Side-chain swaps in a minibinder for a SnoaL-like protein

Target, a SnoaL-like domain-containing protein from Actinomycetes: MTPAPDTDRLDALEARLESTELALASIRDQLLRATDELAILRLVAAYCPRVDSGDAEGVAELWAADGVYDVDTGVLEGHADLAGMVRGDAHQGLIAHGCGHVPGLPVVLLVGDRAVATGYTQLVVRSSRPGRYTVTRVTANRWELERRGPVDAPDRGWRVVLRTARAVTDDGEGRRLLGRSREG

Starting binder, 68 residues: MRFREGQGPPVKEAKELVRDMMEDYRRRRRDSDDDDDDYSDDSLGDNFFRRYEKNPLSDEELLMFFMV

Folding the sequences together gives this model.
């Protein structure tokens, strides 16, 4: 005797359920990846308005506690160095005079709990000539990020571990850094 | 905080930037009727400009403009 029609229907419903569960898992994974990429973009983008407004703690909080900012002129290690740079007389003078750090949209490479963002920052400073602004520096940036906090936090736990910044000049250091944009 | 060697070009760039900012600062000071009120609450960087008038900046202080 063949199985009852109800048995065939149950088998078909179970197959559809399994297929639907697999599709939902795939959609969930794609969505979580997309939200991580957006969180990284927001993290990197936050630097410029925070540094230009003198928000020393807000700048430092973008980095992990052991995070490093490796600039062509020097190295800042940890939150005390980062906040101290923002509070320093030179930076305070610059922002009081009038400047903007203008970021480009970076290229993001994301694998699991690690990411690299590569992009530009322009330092634009108000000129002594009325109505004029000068692009004082164009800087290549490579941001190396890790998830260091809870994934359910607004920033999804992302923190800068190392930011490498090199002015784009004839010494080629900035160009070489940009050339690594496809490396994870 | 550590500074790197071989920073001649960034030092030169910073000197030019500061010269321009100081030109603007001095012009605004000359044009102001309230010159005796140097301790205004809106002086986010007035310590820098007043200090610079008294002492030239060291190379390390100049490099701080580009540590940002």
């Amino acid at each position: 005797m063949t199985p009852a029609p109800d048995t065939d229907r149950l088998d078909a419903l179970e197959a559809r359920l399994e297929s639907t569960e697999l599709a939902l898992a795939s959609i969930r994974d794609q969505l979580l990846r997309a939200t991580d990429e957006l969180a990284i973009l927001r993290l990197v983008a936050a630097y410029c308005p925070r540094v230009d407004s003198g928000d020393a703690e807000g700048v430092a909080e973008l980095w992990a506690a052991d995070g490093v900012y490796d600039v062509d002129t020097g190295v800042l290690e940890g939150h005390a160095d980062l906040a101290g740079m923002v509070r320093g007389d030179a930076h305070q003078g610059l922002i009081a005079h009038g400047c903007g750090h203008v970021p480009g949209l970076p290229v993001v490479l994301l694998v699991g709990d690690r990411a690299v963002a590569t992009g530009y920052t322009q330092l634009v400073v108000r000129s002594s000539r009325p109505g004029r602004y000068t692009v004082t520096r164009v800087t290549a940036n490579r941001w190396e990020l890790e998830r260091r906090g809870p994934v359910d936090a607004p920033d999804r736990g992302w923190r800068v571990v190392l930011r490498t910044a090199r002015a784009v000049t004839d010494d080629g250091e900035g160009r070489r850094l940009l050339g690594r944009s496809r490396e994870g | 905080m550590r500074f790197r060697e071989g920073q001649g070009p960034p030092v030169k760039e910073a000197k030019e930037l500061v010269r321009d900012m100081m030109e603007d600062y001095r012009r605004r000071r000359r044009d102001s009727d309230d010159d005796d009120d140097d301790y205004s609450d809106d002086s986010l960087g007035d310590n820098f400009f007043r200090r610079y008038e008294k002492n030239p900046l060291s190379d390390e202080e100049l490099l701080m403009f580009f540590m940002v």

The site includes a target strand and loop running from Y69 to E77, a helical stretch from D81 to H97, and a patch around V125, S128 and R137. All structures and binding effects here are model predictions, and experiments could show otherwise. Each mutant is made from the parent sequence, the best design so far, and compared with it. Swaps are always in the binder, and target residues are marked as such.

Mutant 1. F3W and R27N. F3, in the N-terminal loop, grazes target T73 and G74, while R27 in helix 1 hydrogen-bonds to the backbone of target S128. Relative to the parent sequence, predicted binding deteriorates. W3 makes no more contact than F3, N27 has no steady partner, and binder Q7 stops packing on target T73. Asparagine is probably too short to reach the backbone, though that alone need not explain the decline. Both swaps are dropped.

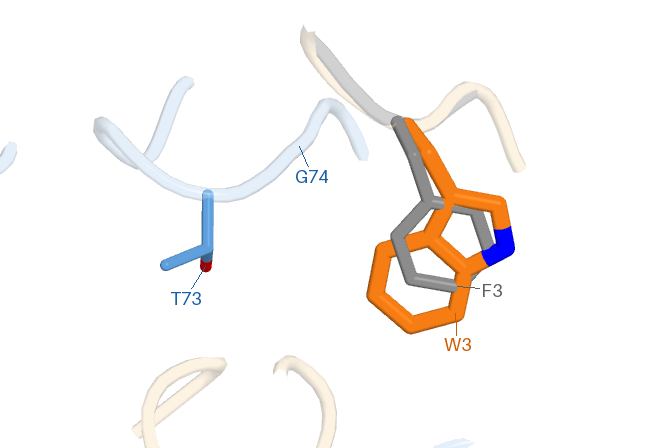
F3W beside target T73 and G74, with the old side chain gray, the new one orange and target residues blue. In every panel, a dashed line is a polar contact in that particular model; the text counts only contacts that most of the models share.

Mutant 2. F48D and V68Y. F48 in helix 2 lies against target D89, A90 and G93. The C-terminal V68 nestles among target V51, M85, H91 and H101. Should these swaps be adopted, the target is expected to be held far more weakly. The model cannot place the mutant reliably. Aspartate may be repelled by target D89, and tyrosine may overfill the terminal pocket, so neither is kept.

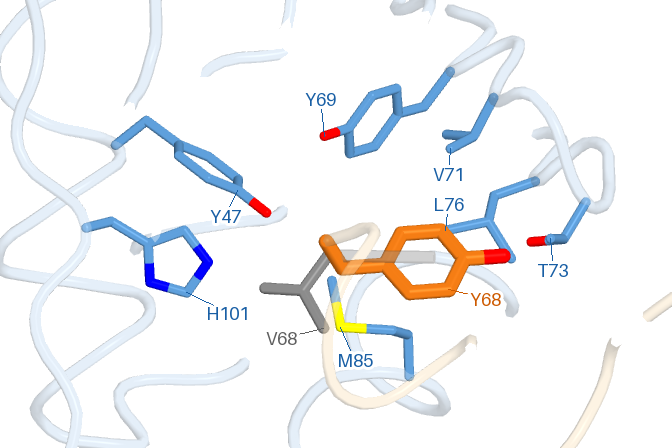
V68Y among target Y47, Y69, M85 and H101.

Mutant 3. L17V and E61I. L17 in helix 1 rests on target V125, and E61 in helix 3 only brushes target A90. If these swaps are made, the binder is predicted to bind worse. V17 touches target V125 and T136, while I61 finds no lasting contact. Binder Q7 loses its hydrogen bond to target D72, and binder P10 and F48 lose some packing. Both new residues are β-branched and less suited to helices, which may shift the fold. The parent sequence stands.

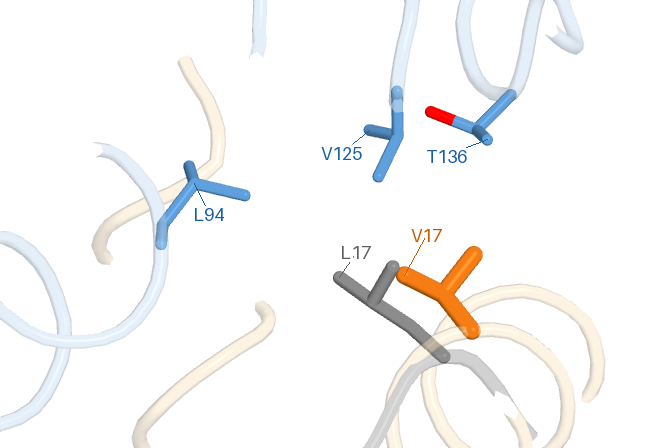
L17V with target L94, V125 and T136.

Mutant 4. R27F and F65L. R27 bonds to the backbone of target S128, and F65 in helix 3 covers target A90 and L94. Judged against the parent sequence, the modelled hold is neither firmer nor looser. F27 makes no steady contact, and L65 retains only target A90. This suggests that the R27 bond is dispensable and that a smaller hydrophobe can serve at 65. Neither swap is carried forward.

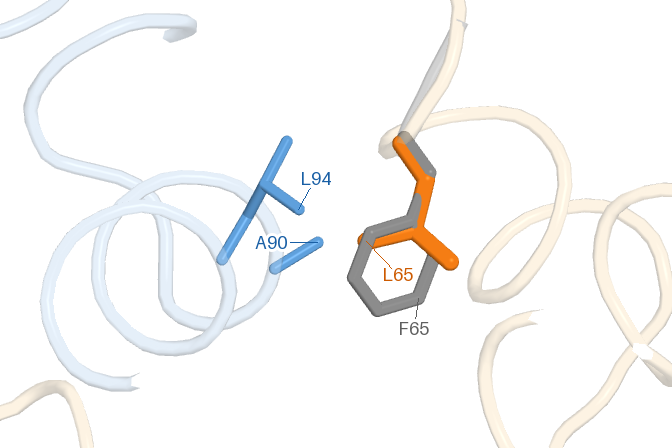
F65L next to target A90 and L94.

Mutant 5. E23L and R28Y, both in helix 1. E23 leans on target S128, and R28 sits near the like charge of target R126. The model says the pair greatly weakens the interface. Neither new residue engages the target steadily. Binder Q7 and P10 come off target T73, and binder F66 off target T136. Removing a repulsion might have helped, and the local contacts do not explain so large a loss. The pair is discarded.

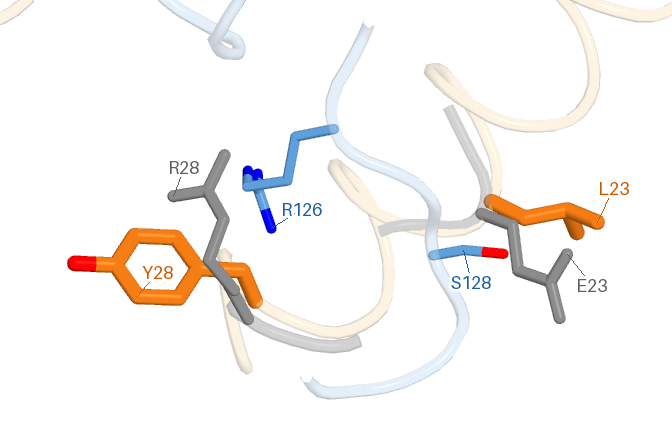
R28Y and E23L near target R126 and S128.

Mutant 6. M1I and G45A. M1 touches target L76 and bonds through its backbone to target D81, while G45 in helix 2 skims target Q92, G93 and A96. The predicted effect on binding is favorable. I1 preserves those contacts and also packs against target D81, and A45 meets target A96. Binder F49 moves from target G93 to H97, and binder F48 leaves target A90. Added packing or a helix steadied by alanine could be responsible. This becomes the parent sequence.

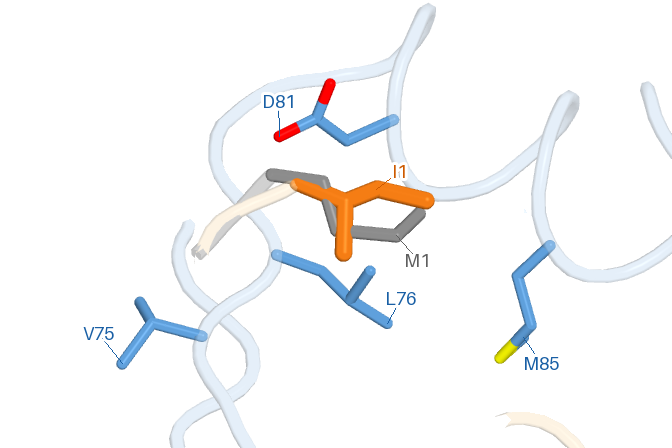
M1I with target V75, L76, D81 and M85.

Mutant 7. F66A and V68A. F66 in helix 3 spans target L123, T136 and R137, and V68 occupies the terminal pocket. Against the parent sequence, computed binding deteriorates. A66 reaches only target T73. A68 makes backbone bonds to target Y47 and Y69 but gives up valine's packing, and the salt bridge from binder E13 to target R137 disappears. Losing the broad aromatic surface at 66 is a plausible cause, though this pair cannot separate the two swaps. The parent sequence stays.

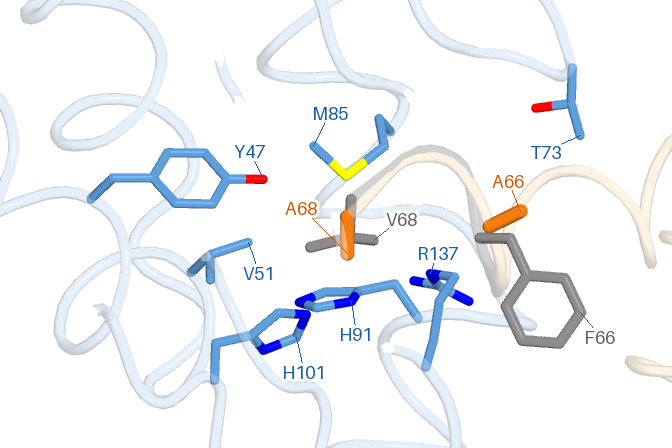
V68A and F66A with target V51, T73, M85, H101 and R137.

Mutant 8. E13M and D24L, both in helix 1. E13 forms a salt bridge with target R137. D24 forms one with target R126 and also touches target H97 and S128. With these swaps, the target is expected to be held about equally tightly. M13 grazes target T136, L24 rests on target S128, and binder M21 leaves target L94. The salt bridges apparently add little net benefit, as is common for charges exposed to water. The swaps are not kept.

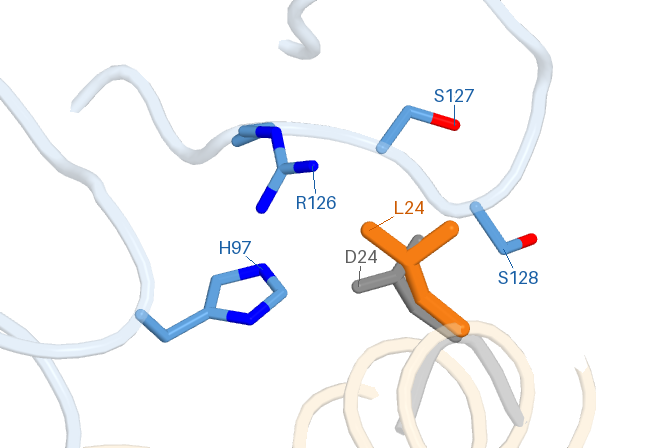
D24L beside target H97, R126 and S128.

Mutant 9. E23V and V68A. E23 contacts target S128, and V68 packs among target V51, M85, H91 and H101. If both swaps are made, the binder is predicted to bind better. V23 stays on target S128, while A68 touches target M85 and bonds through its backbone to target Y47 and Y69. Binder F48 trades target G93 for A90, and binder F49 leaves target H97. The contacts do not show which swap helps. Alanine can evidently serve at 68, which points toward F66A as the problem in mutant 7. This is the new parent sequence.

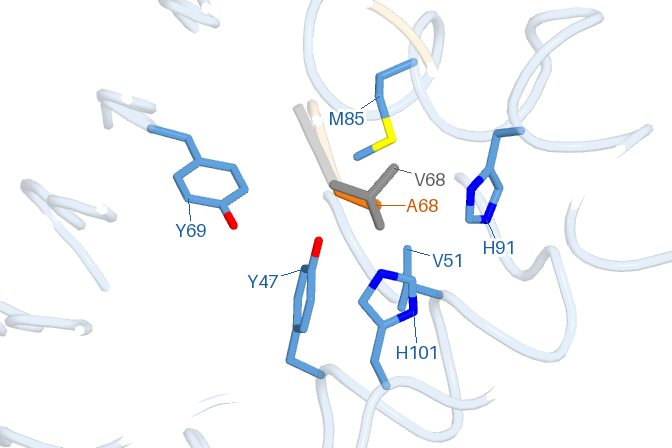
V68A among target Y47, Y69, M85 and H101.

Mutant 10. M21S and F48Y. M21 in helix 1 lies across target L94 and H97, and F48 sits on target D89 and A90. The modelled hold is far looser than that of the parent sequence. No dependable bound arrangement emerges. Serine may leave the greasy patch around target L94 uncovered, or the tyrosine hydroxyl may crowd the target helix. Both are dropped.

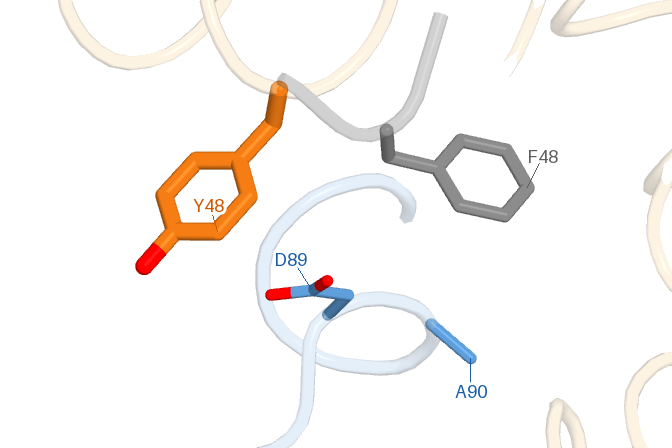
F48Y near target D89 and A90, with the mutant laid onto the parent's pose.

Mutant 11. V23R and Y39S. V23 touches target S128, while Y39, in a loop, has no regular partner. The model says the pair leaves the interface about as strong as before. R23 still contacts target S128, S39 remains unengaged, and binder F48 regains target G93. Position 23 seems to accept quite different chemistries, so hydrophobicity alone is unlikely to explain mutant 9. The parent sequence is unchanged.

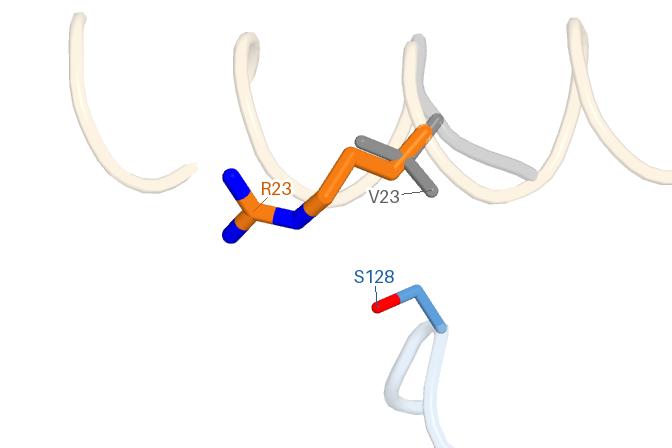
V23R beside target S128.

Mutant 12. R2T and F48H. R2, in the N-terminal loop, packs and pairs backbones with target V75 and forms a salt bridge with target E77. F48 contacts target D89 and A90. The predicted effect on binding is roughly nil. T2 keeps only the backbone bond. H48 hydrogen-bonds to target D89 and reaches target Q92 and G93, while binder Y52 also bonds to target D89 and binder F49 returns to target H97. These gains may offset the losses at position 2. Neither swap is adopted.

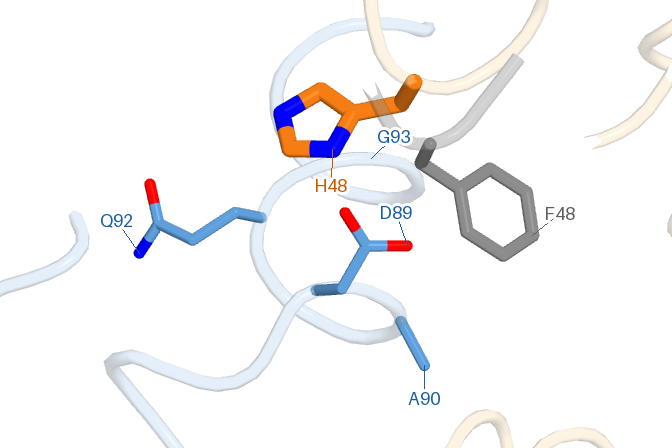
F48H with target D89, A90, Q92 and G93.

Mutant 13. L63I and F65Q, both in helix 3. L63 rests on target T73, and F65 on target A90 and L94. Relative to the parent sequence, predicted binding deteriorates sharply. I63 keeps target T73, and Q65 keeps only target A90. Contacts along helix 1 rearrange, and binder Q7 loses its bond to target D72. Leucine at 65 also gave up target L94 without an overall penalty, so glutamine's polarity is a likelier cause than that lost contact, although I63 may contribute. The pair is set aside.

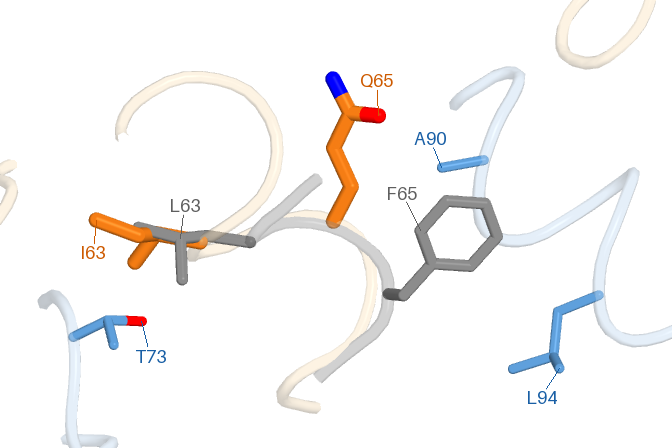
F65Q and L63I with target T73, A90 and L94.

Mutant 14. D20N and F65R. D20 in helix 1 hydrogen-bonds to both the backbone and side chain of target S128, while F65 covers target A90 and L94. Should these swaps be adopted, the target is expected to be held far more weakly. The model finds no trustworthy placement. Neutral asparagine may accept those bonds less well, and arginine would bring charge onto a nonpolar patch. Neither is kept.

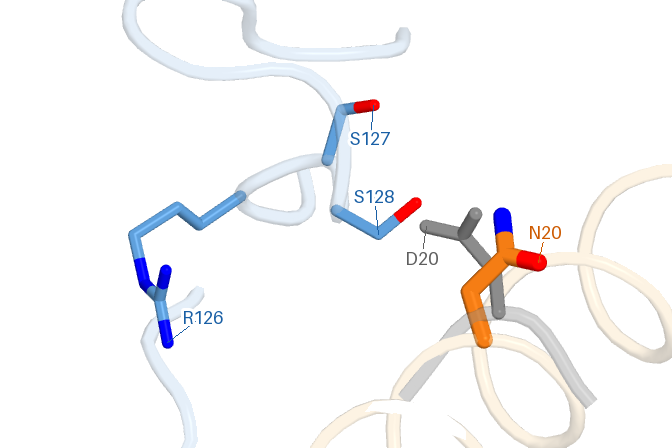
D20N near target R126, S127 and S128, with the mutant laid onto the parent's pose.

Mutant 15. P9K and F65L. P9, early in helix 1, has no steady target contact, and F65 lies on target A90 and L94. With both swaps, the binder is predicted to bind better. K9 forms a salt bridge with target D170, and L65 stays on target A90. Binder F49 gains target G93, binder D24 leaves target S128, and binder R28 no longer sits near target R126. Since F65L was part of a neutral pair in mutant 4, the new salt bridge is the likelier source, though P9K is never tested alone. Both swaps are carried forward.

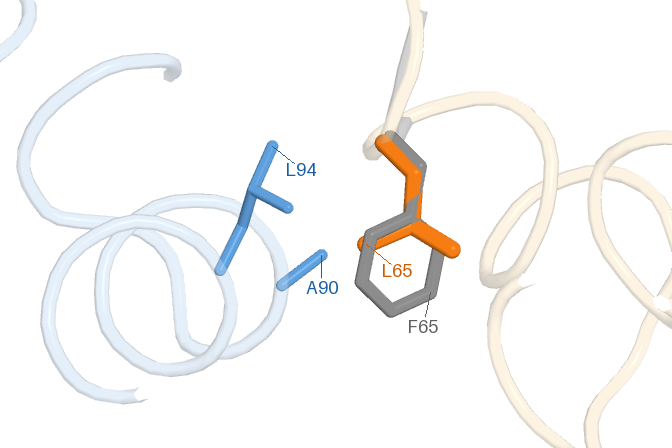
F65L beside target A90 and L94.

Mutant 15 is the best design overall. It carries M1I, P9K, E23V, G45A, F65L and V68A, is predicted to bind far better than the starting binder, and has a confidently modelled interface.

Final binder: IRFREGQGKPVKEAKELVRDMMVDYRRRRRDSDDDDDDYSDDSLADNFFRRYEKNPLSDEELLMLFMA

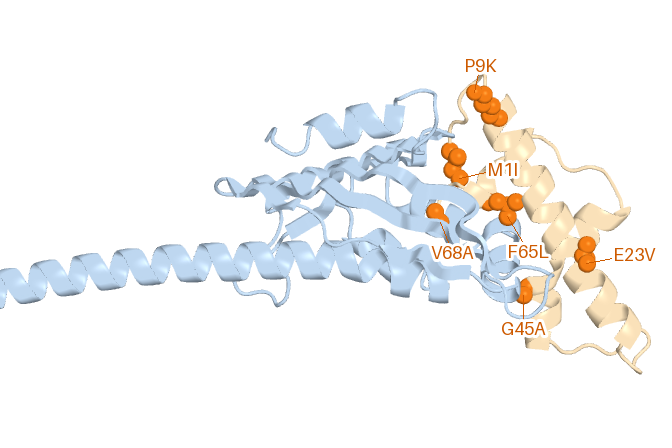
The final complex, with the target pale blue, the binder pale orange and side chains that differ from the start as orange spheres.

Because every mutant combines two swaps, the preferences at single positions are inferences. The predictions favor a binder whose N-terminal loop follows the target strand, with backbone bonds from positions 2 and 4 to target V75 and T73 and with isoleucine at 1 against target L76. At the other end they favor a hydrophobe at 65 over target A90, phenylalanine at 66 against target L123, T136 and R137, and a small residue at 68 whose backbone bonds to target Y69.

In helix 1 they favor lysine at 9 facing target D170, leucine at 17 on target V125, aspartate at 20 for target S128, and methionine at 21 on target L94 and H97. In helix 2, alanine suits 45, and phenylalanine or histidine suits 48 beside target D89. The salt bridges from 2, 13 and 24 look replaceable. The swaps to avoid are those in the pairs with the largest predicted losses: polar or charged residues at 65, serine at 21, asparagine at 20, aspartate or tyrosine at 48, tyrosine at 68, and E23L together with R28Y.